Reviewing an antibody Fv against a HigA family antidote protein

The target is an addiction module antidote protein of the HigA family, from Alphaproteobacteria, and the sequence used may be a single domain of it.

Target sequence: MAIQLHSTFAVHPGAWLRDELVTPKDLSVTALAEALGVTRQAASNLLNGKAGVSAEMAIRFEKLFGVSADTLMRMQARHDLSKARAHEQDITVRPLAAA

Starting Fv: VH: EVQLQESGPSLVKPSQTLSLTCSVTGDSVSILQWSWIRKFPGNKLEYMGYILFDGRTNYHPSLKSRISITRDTSKNQHYLQLSSVTTEDTATYYCANGMLAYWGEGTLVTVSA VL: DIVLTQSPATLSVTPGDSVSLSCRASQSVENYLHWYQQKSHESPRLLIKYASTRASGIPSRFSGSGSGTDFTLSINSVETEDFGMYFCQQDLSSPFTFGGGTKLEIK

Predicted structure:
């Protein structure tokens, strides 16, 4: 297995969508927003990692590109969990009695 | 790879309609947005508009009353029509993809009486 | 319309010099600012996309920076093949617009 990039972050699903689906199809962000039926700002925020992929947005991408909405939601969950684990020591919870 | 080539008349008279064809060869399946751009004398570039894979268009507001961008997917061609031309429409016309990474060679259109 | 103002209009340099070209937008274009080179009798060539990402095949001496309204194209150690016109372009807001260009010429 090759050494991966420094792994402190999972790839944001919006950035993945930009790099793997939107850019290879050569859509401007304005044209993408039109095709998805969303505002330009919503599309831009997602592609730049300022917003997560919602279930509705996942379905919109599935309809446009054929990518599985379920897969996109799993990517979002993995990204969110990876980000939280990077700061896991700041999450203080006492375990229930040892099993 | 994708190649784009503009074709059409190089001389058009005032008040006529300028009509250009962009022919696309190579792997065109991935292109979902097709653009027309023109360059005026003096190196001023103007983005004229685009057409999407589903036929939706977006036009520069100053051209909206005179411009039409259409496509024929069976021929891998898209078309520019600009009506009621004046000498101010003299320019080199380019077709391109949506990210403007692939450009045609350009065709000079002169509008002259 | 979003106006892109490029400066300087002309930049005269000797090969080997390092230069910076400016593009200023009348309102924020976020990172949707792209740079093109156009040599005489050629079509424009995409250099930098999304403010800072080099397009495929572009030499590392070209770099871009900025976001929002102020953007810079930098060329480290200009080569003789680099002389020509440089344009910035925004595609965040329709109508999409180009800057007026900077001519890079030999001193």
């Amino acid at each position: 297995m090759a050494i991966q990039l420094h792994s402190t972050f999972a790839v944001h699903p919006g950035a993945w969508l930009r790099d793997e689906l939107v850019t290879p199809k050569d859509l401007s962000v304005t044209a993408l927003a039109e095709a998805l039926g969303v505002t330009r700002q919503a599309a831009s925020n997602l592609l730049n990692g300022k917003a997560g992929v919602s279930a509705e947005m996942a379905i919109r991408f599935e309809k446009l590109f054929g990518v599985s909405a379920d897969t996109l939601m799993r990517m979002q969950a993995r990204h969110d969990l990876s980000k939280a684990r990077a700061h896991e020591q700041d999450i203080t919870v006492r375990p229930l009695a040892a099993a | 790879e994708v190649q784009l080539q503009e074709s059409g008349p190089s001389l058009v008279k005032p008040s006529q309609t300028l009509s250009l064809t962009c022919s696309v060869t190579g792997d065109s399946v991935s292109i979902l947005q097709w653009s027309w751009i023109r360059k005026f004398p003096g190196n001023k570039l103007e983005y004229m508009g685009y057409i999407l894979f589903d036929g939706r268009t977006n036009y520069h507001p100053s051209l909206k009353s005179r411009i039409s961008i259409t496509r024929d997917t069976s021929k891998n061609q898209h078309y520019l029509q600009l009506s009621s031309v004046t000498t101010e429409d003299t320019a080199t016309y380019y077709c391109a993809n949506g990210m403007l990474a692939y450009w045609g060679e350009g065709t000079l259109v002169t509008v002259s009486a | 319309d979003i106006v892109l103002t490029q400066s300087p209009a002309t930049l005269s340099v000797t090969p080997g010099d390092s230069v910076s070209l400016s593009c200023r937008a009348s309102q924020s274009v976020e990172n949707y600012l792209h740079w093109y080179q156009q040599k005489s009798h050629e079509s424009p060539r995409l250099l930098i996309k999304y403010a800072s990402t080099r397009a495929s095949g572009i030499p590392s001496r070209f770099s871009g920076s900025g976001s929002g309204t102020d953007f810079t194209l930098s060329i480290n150690s200009v080569e003789t093949e680099d002389f020509g016109m440089y344009f910035c372009q925004q595609d965040l807001s329709s109508p999409f617009t180009f800057g007026g260009g900077t001519k890079l010429e030999i001193k």

Binder residues carry the prefix H: for the heavy chain or L: for the light chain, and residues without a prefix belong to the target. Numbering runs sequentially along each chain and follows no antibody scheme. All structures and binding effects here are inferred by computation, not observed in experiments.

The site is mostly helical. It runs from Thr23 and Lys25 through a short loop of Asp26, Leu27 and Ser28 to Ala35, and takes in Arg40, Gln41, Ser44, Asn48, Leu64 and Phe65. The heavy chain covers the loop and the area around Ala31 and Glu34, while the light chain reaches from Ser28 to Asn48. Each round is compared with the baseline, the best design so far, which at first is the starting Fv.

If round 1 introduces H:glutamine 33 to glutamate and H:arginine 56 to leucine, the predicted verdict for binding is a large impairment. In the baseline, H:Gln33 in CDR-H1 hydrogen bonds to Ser28, including its backbone, and H:Arg56 in CDR-H2 bonds to the backbone of Glu34. The variant cannot be placed reliably on the target. Both mutations remove hydrogen bond donors and make the binder more negative near acidic residues, so either could be responsible.

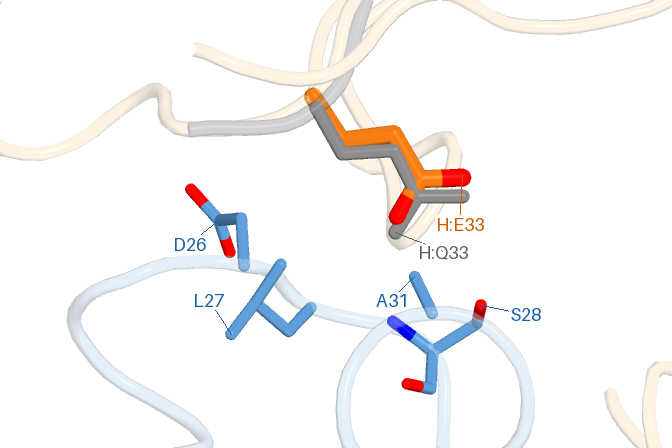
H:glutamine 33 to glutamate, overlaid on the baseline pose near Asp26, Leu27, Ser28 and Ala31, with the old side chain gray, the new one orange and target residues blue. Dashes in these pictures mark polar contacts in a single prediction; the description keeps to bonds found in a majority of the models.

In round 2, H:tyrosine 50 to leucine with H:glycine 98 to asparagine is expected to weaken the complex greatly. H:Tyr50 in CDR-H2 rests against Ala31 and hydrogen bonds to Glu34, and H:Gly98 in CDR-H3 only grazes Asp26. Again no dependable pose emerges. Leucine cannot supply the tyrosine's hydrogen bond, and asparagine may crowd CDR-H3.

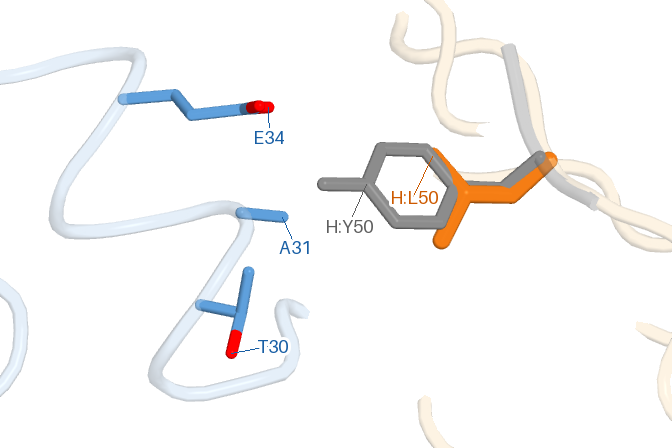
H:tyrosine 50 to leucine, overlaid on the baseline pose near Thr30, Ala31 and Glu34.

On the matter of H:tyrosine 50 to glycine and L:phenylalanine 96 to tyrosine, in round 3, predicted binding suffers badly. The binding mode becomes uncertain. Glycine gives up the whole ring that met Ala31 and Glu34, while the other mutation adds a hydroxyl where L:Phe96 in CDR-L3 lies against Ser28 and Thr30. Losing H:Tyr50 is common to this round and the previous one, which makes it a suspect.

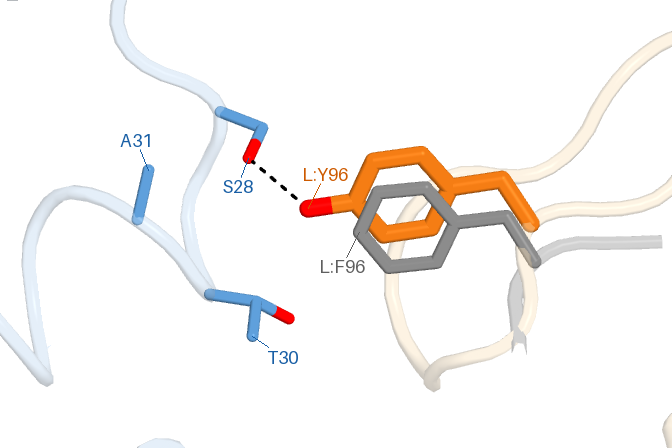
L:phenylalanine 96 to tyrosine, shown with Ser28, Thr30 and Ala31.

Upon H:glutamine 33 to tyrosine and L:aspartate 91 to threonine, in round 4, the complex is predicted to form far less readily. Both original residues meet Ser28, H:Gln33 through hydrogen bonds and L:Asp91 in CDR-L3 through close contact. The variant has no trustworthy pose to inspect. Tyrosine, like glutamate earlier, probably cannot reproduce the bonding of the glutamine amide, though neither was tried alone.

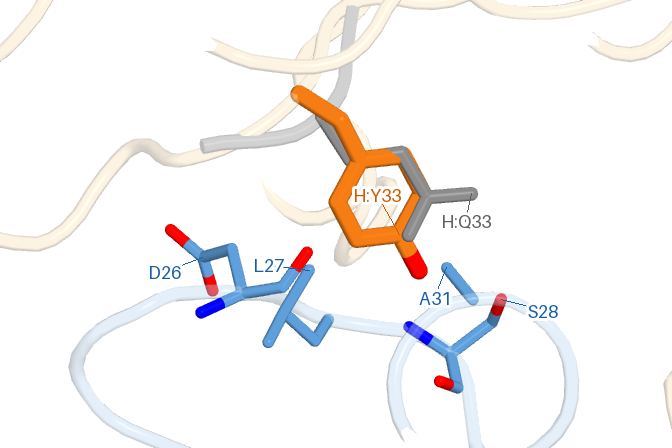
H:glutamine 33 to tyrosine, overlaid on the baseline pose near Asp26, Leu27, Ser28 and Ala31.

If round 5 introduces H:tyrosine 102 to leucine, the computed verdict is essentially no change. Neither side chain at this CDR-H3 position holds a lasting contact with the target, which fits the result. Elsewhere, H:Arg56 settles against Glu34 without evident benefit. The starting Fv remains the baseline.

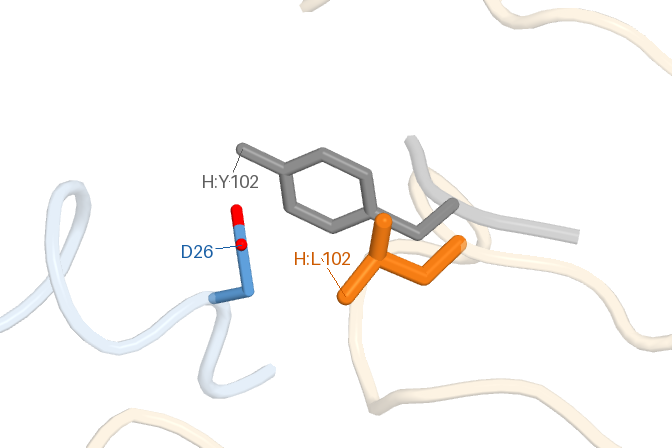
H:tyrosine 102 to leucine, shown with Asp26.

In round 6, H:isoleucine 31 to serine is expected to strengthen the complex. The isoleucine in CDR-H1 merely brushes Lys25, whereas the serine sits against Asp26 and hydrogen bonds to it. A small hydroxyl donor suits a carboxylate in a way that a branched hydrocarbon cannot, and this is the likely source of the gain. L:Tyr50 in CDR-L2 also picks up a hydrogen bond to Thr23. This design becomes the baseline.

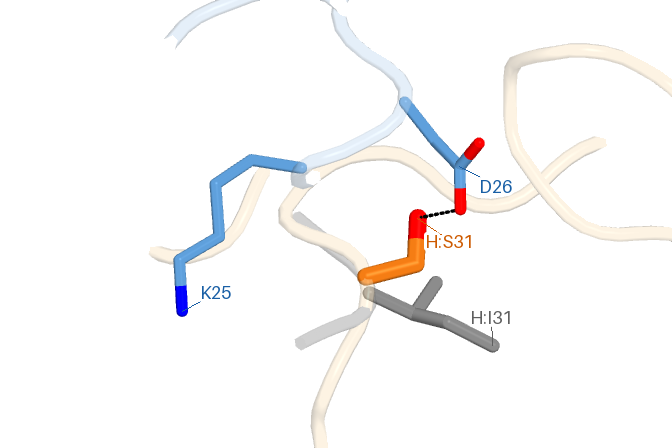
H:isoleucine 31 to serine, shown with Lys25 and Asp26.

With H:leucine 32 to valine and L:aspartate 91 to asparagine, in round 7, predicted binding is about the same. Valine preserves what leucine does in CDR-H1: a backbone-to-backbone hydrogen bond with Lys25, and packing against Lys25 and Leu27. L:Asn91 has a lighter hold on Ser28 than the aspartate. H:Ser30 gains a bond to the Pro24 backbone, while the L:Tyr50 bond to Thr23 and a contact between H:Phe53 and Ala35 disappear. These shifts may cancel, and neither mutation is kept.

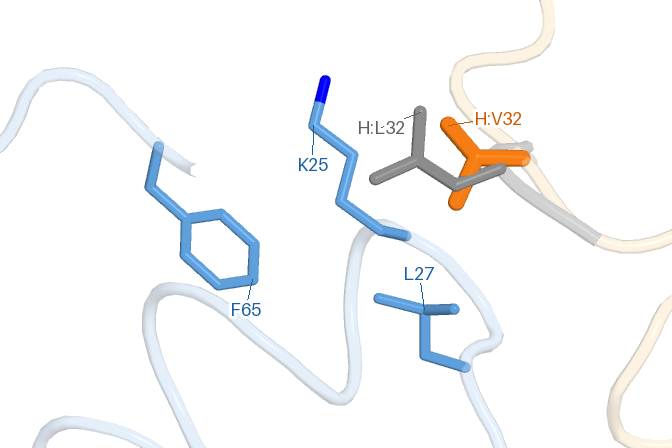
H:leucine 32 to valine, shown with Lys25, Leu27 and Phe65.

Upon H:leucine 52 to tyrosine and L:tyrosine 50 to asparagine, in round 8, the modelled complex forms far less readily. H:Leu52 in CDR-H2 touches Ala31, and the tyrosine extends this to Leu27 and Ala35. However, its neighbor H:Phe53 loses Ala35, L:Asn50 does not hold Thr23, and L:Ser93 loses a hydrogen bond to Arg40. The larger ring may displace its neighbors, so that more contact at one position costs the interface as a whole.

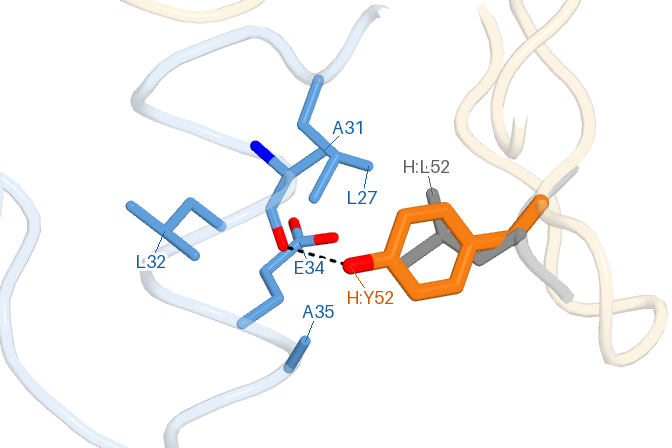
H:leucine 52 to tyrosine, shown with Leu27, Ala31, Glu34 and Ala35.

If round 9 introduces H:serine 31 to isoleucine and L:leucine 92 to glutamate, the predicted verdict is a large impairment. The reversion gives up the serine's hold on Asp26. In CDR-L3, L:Leu92 lies against Arg40 and bonds through its backbone to Thr30 and Arg40. Glutamate adds a salt bridge to Arg40 but loses the Thr30 bond, and the contacts of H:Phe53 with Ala35, L:Tyr50 with Thr23 and L:Ser93 with Arg40 also go. Round 6 suggests that the reversion explains part of the drop, and the salt bridge does not make up for it.

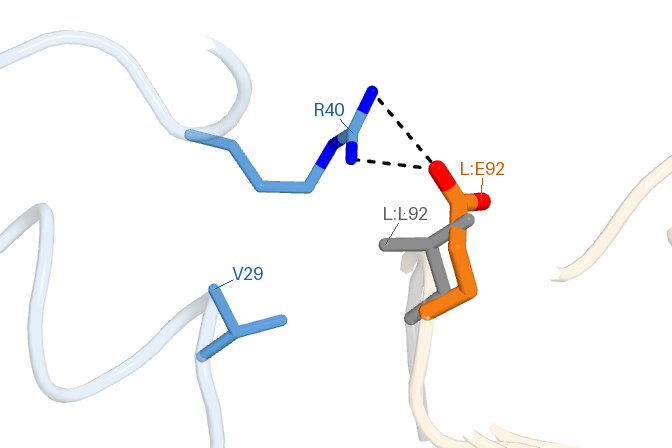
L:leucine 92 to glutamate, shown with Val29 and Arg40.

In round 10, H:glycine 98 to alanine with L:leucine 92 to glutamine is expected to weaken the complex severely. Alanine gains a backbone bond to Asp26 and packs against Asp26 and Leu27, while H:Met99 trades its packing on Asp26 for a backbone bond. Glutamine adds a hydrogen bond to Arg40 but, like glutamate, loses the backbone bond to Thr30. The Ala35 and Thr23 contacts lapse again. Courting Arg40 with a flexible polar side chain may pull CDR-L3 off Thr30, although the alanine could also be at fault.

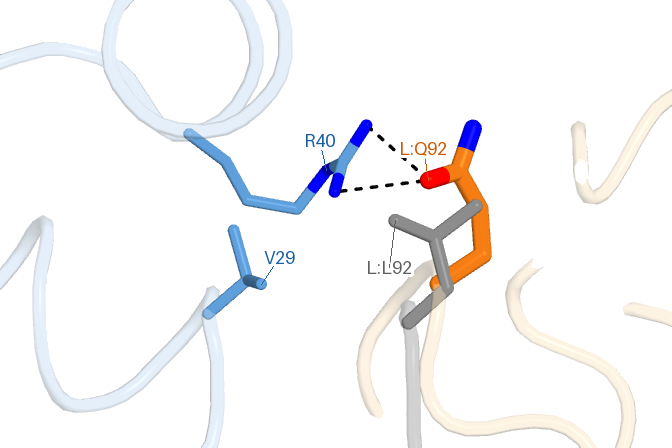
L:leucine 92 to glutamine, shown with Val29 and Arg40.

As for H:serine 30 to proline and H:serine 31 to glutamate, in round 11, computed binding suffers heavily. Proline, like the serine it replaces, hardly meets Lys25. Glutamate puts a negative charge beside Asp26 where there was a hydrogen bond. H:Leu32 loses its backbone bond with Lys25, H:Leu52 slides from Ala31 to Glu34, and H:Gln33 comes against Ala31. Charge repulsion is a plausible cause, and proline may distort CDR-H1 as well.

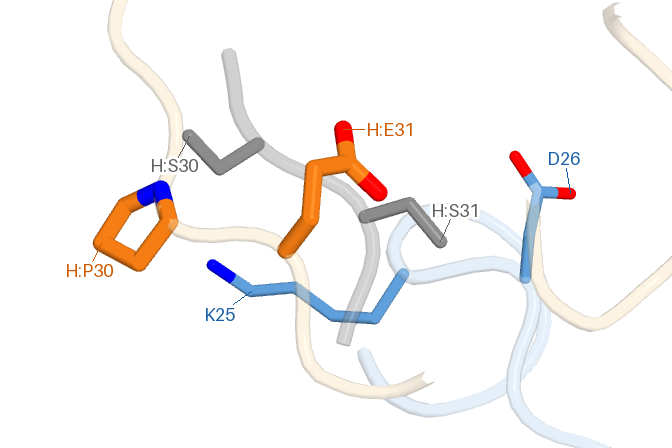
H:serine 31 to glutamate and H:serine 30 to proline, shown with Lys25 and Asp26.

Upon H:glycine 98 to proline and L:tyrosine 50 to glycine, in round 12, the complex is predicted to form about as readily. Proline stays at the margin of Asp26, and L:Gly50 gives up the Thr23 bond. Asp26 loses its contacts with H:Ser31 and the packing of H:Met99, but gains a backbone bond from H:Met99 and contact with H:Leu100, which may compensate. The Thr23 bond looks dispensable, so its loss alone is unlikely to explain round 8. The baseline stands.

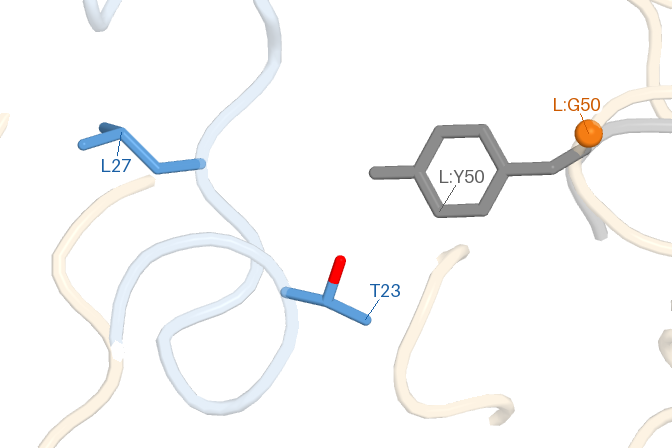
L:tyrosine 50 to glycine, shown with Thr23 and Leu27.

If round 13 introduces H:methionine 99 to leucine and L:leucine 92 to tyrosine, the predicted verdict is an improvement. The methionine in CDR-H3 packs only against Asp26, whereas leucine also covers Thr23 and Leu27. L:Tyr92 keeps the backbone bonds to Thr30 and Arg40, still lies against Arg40, and adds a hydrogen bond to Gln41. An aromatic ring suits the long, flat-ended arginine side chain and carries a hydroxyl farther out. Either mutation may supply the gain, and both enter the baseline.

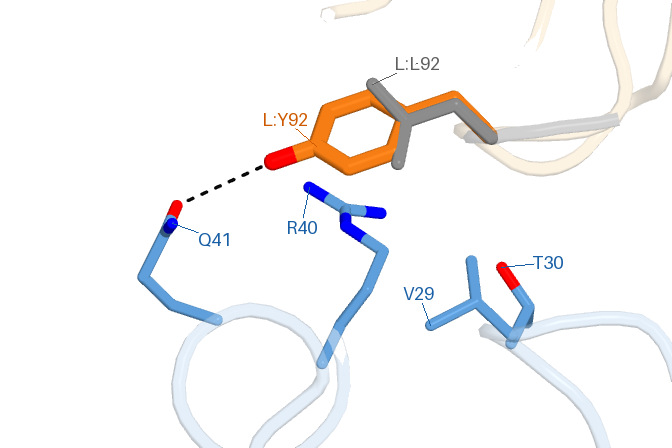
L:leucine 92 to tyrosine, shown with Val29, Thr30, Arg40 and Gln41.

In round 14, H:tyrosine 50 to valine with H:glycine 98 to proline is expected to weaken the complex greatly. No credible pose is found. Valine can neither bond to Glu34 nor match the ring's coverage of Ala31. Since the proline was tolerated in round 12, albeit in a different background, the loss of H:Tyr50 is the likelier cause.

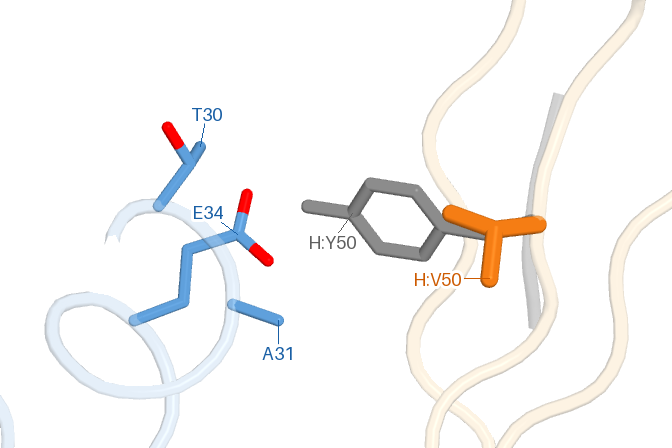
H:tyrosine 50 to valine, overlaid on the baseline pose near Thr30, Ala31 and Glu34.

On the matter of H:valine 29 to threonine and L:tyrosine 50 to phenylalanine, in round 15, predicted binding improves. The CDR-H1 position has no persistent target contact before or after. L:Tyr50 by now only skims Thr23, and phenylalanine makes no stable contact. H:Leu99 newly reaches Ser28, but the contacts do not really explain the gain. Both mutations are carried forward.

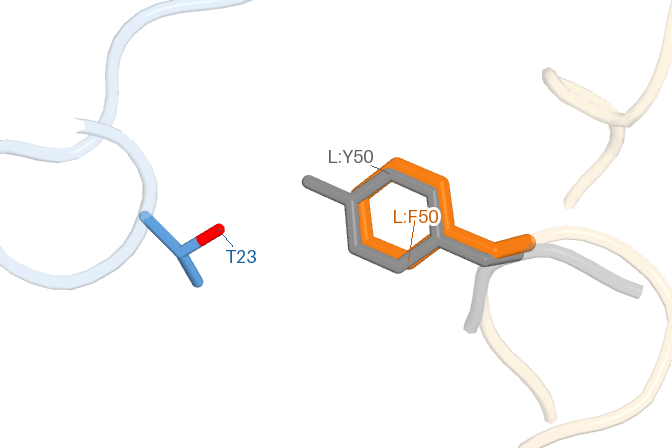
L:tyrosine 50 to phenylalanine, shown with Thr23.

Upon H:glycine 98 to arginine and L:tyrosine 32 to aspartate, in round 16, the modelled complex forms far less readily. L:Tyr32 in CDR-L1 packs against Val29 and Ser44 and hydrogen bonds to Ser44 and Asn48. Aspartate exchanges all of this for a salt bridge to Arg40. Arginine spreads over Asp26, Leu27 and Ser28, and both its backbone and that of H:Leu99 bond to Asp26. Meanwhile H:Ser31 no longer packs against Asp26, H:Gln33 leaves Leu27 and H:Phe53 leaves Ala35. The lost ring and crowding at the target's loop may both contribute.

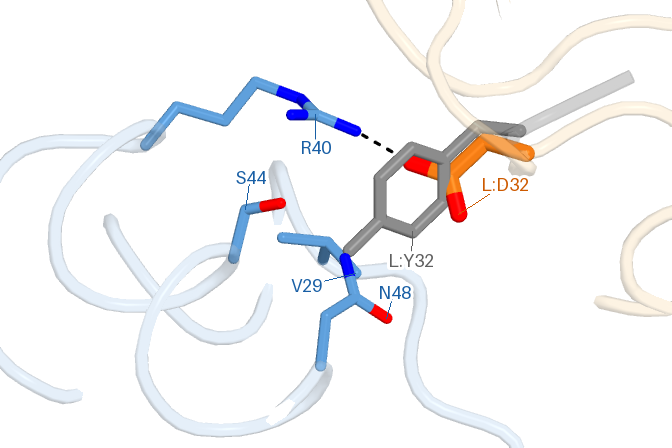
L:tyrosine 32 to aspartate, shown with Val29, Arg40, Ser44 and Asn48.

The best design overall is the round 15 baseline, which is predicted to bind far better than the starting Fv and has a confidently modelled interface. It carries H:Thr29, H:Ser31, H:Leu99, L:Phe50 and L:Tyr92.

Final Fv: VH: EVQLQESGPSLVKPSQTLSLTCSVTGDSTSSLQWSWIRKFPGNKLEYMGYILFDGRTNYHPSLKSRISITRDTSKNQHYLQLSSVTTEDTATYYCANGLLAYWGEGTLVTVSA VL: DIVLTQSPATLSVTPGDSVSLSCRASQSVENYLHWYQQKSHESPRLLIKFASTRASGIPSRFSGSGSGTDFTLSINSVETEDFGMYFCQQDYSSPFTFGGGTKLEIK

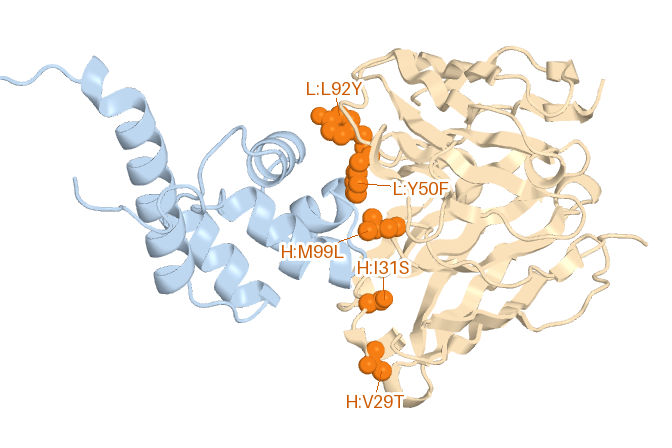
The whole final complex, with the target pale blue, the binder pale orange and the side chains that differ from the start as orange spheres.

The predictions favor a binder that surrounds the target's Asp26 to Ser28 loop with modestly sized side chains. They favor a small hydrogen bond donor at H:31 for Asp26, the only gain traced to a single mutation, along with glutamine at H:33 for Ser28 and leucine at H:99 across the loop. H:Asn97 also bonds to Asp26 but was never varied. At H:32, either leucine or valine serves against Lys25 and Leu27.

Around that loop, the predictions favor aromatic residues: H:Tyr50 for Ala31 and Glu34, L:Tyr32 for Val29, Ser44 and Asn48, L:Tyr92 for Arg40 and Gln41 with its backbone bond to Thr30 intact, and L:Phe96 for Ser28 and Thr30. H:102 and L:50 appear to offer more freedom.

The predictions disfavor acidic side chains near Asp26, replacing H:Tyr50, enlarging H:52, and trading established contacts for a salt bridge to Arg40. Glycine is the safest choice at H:98, where only proline appears in a design that holds level. Because these warnings come from paired mutations, they are inferences that single mutations would need to confirm.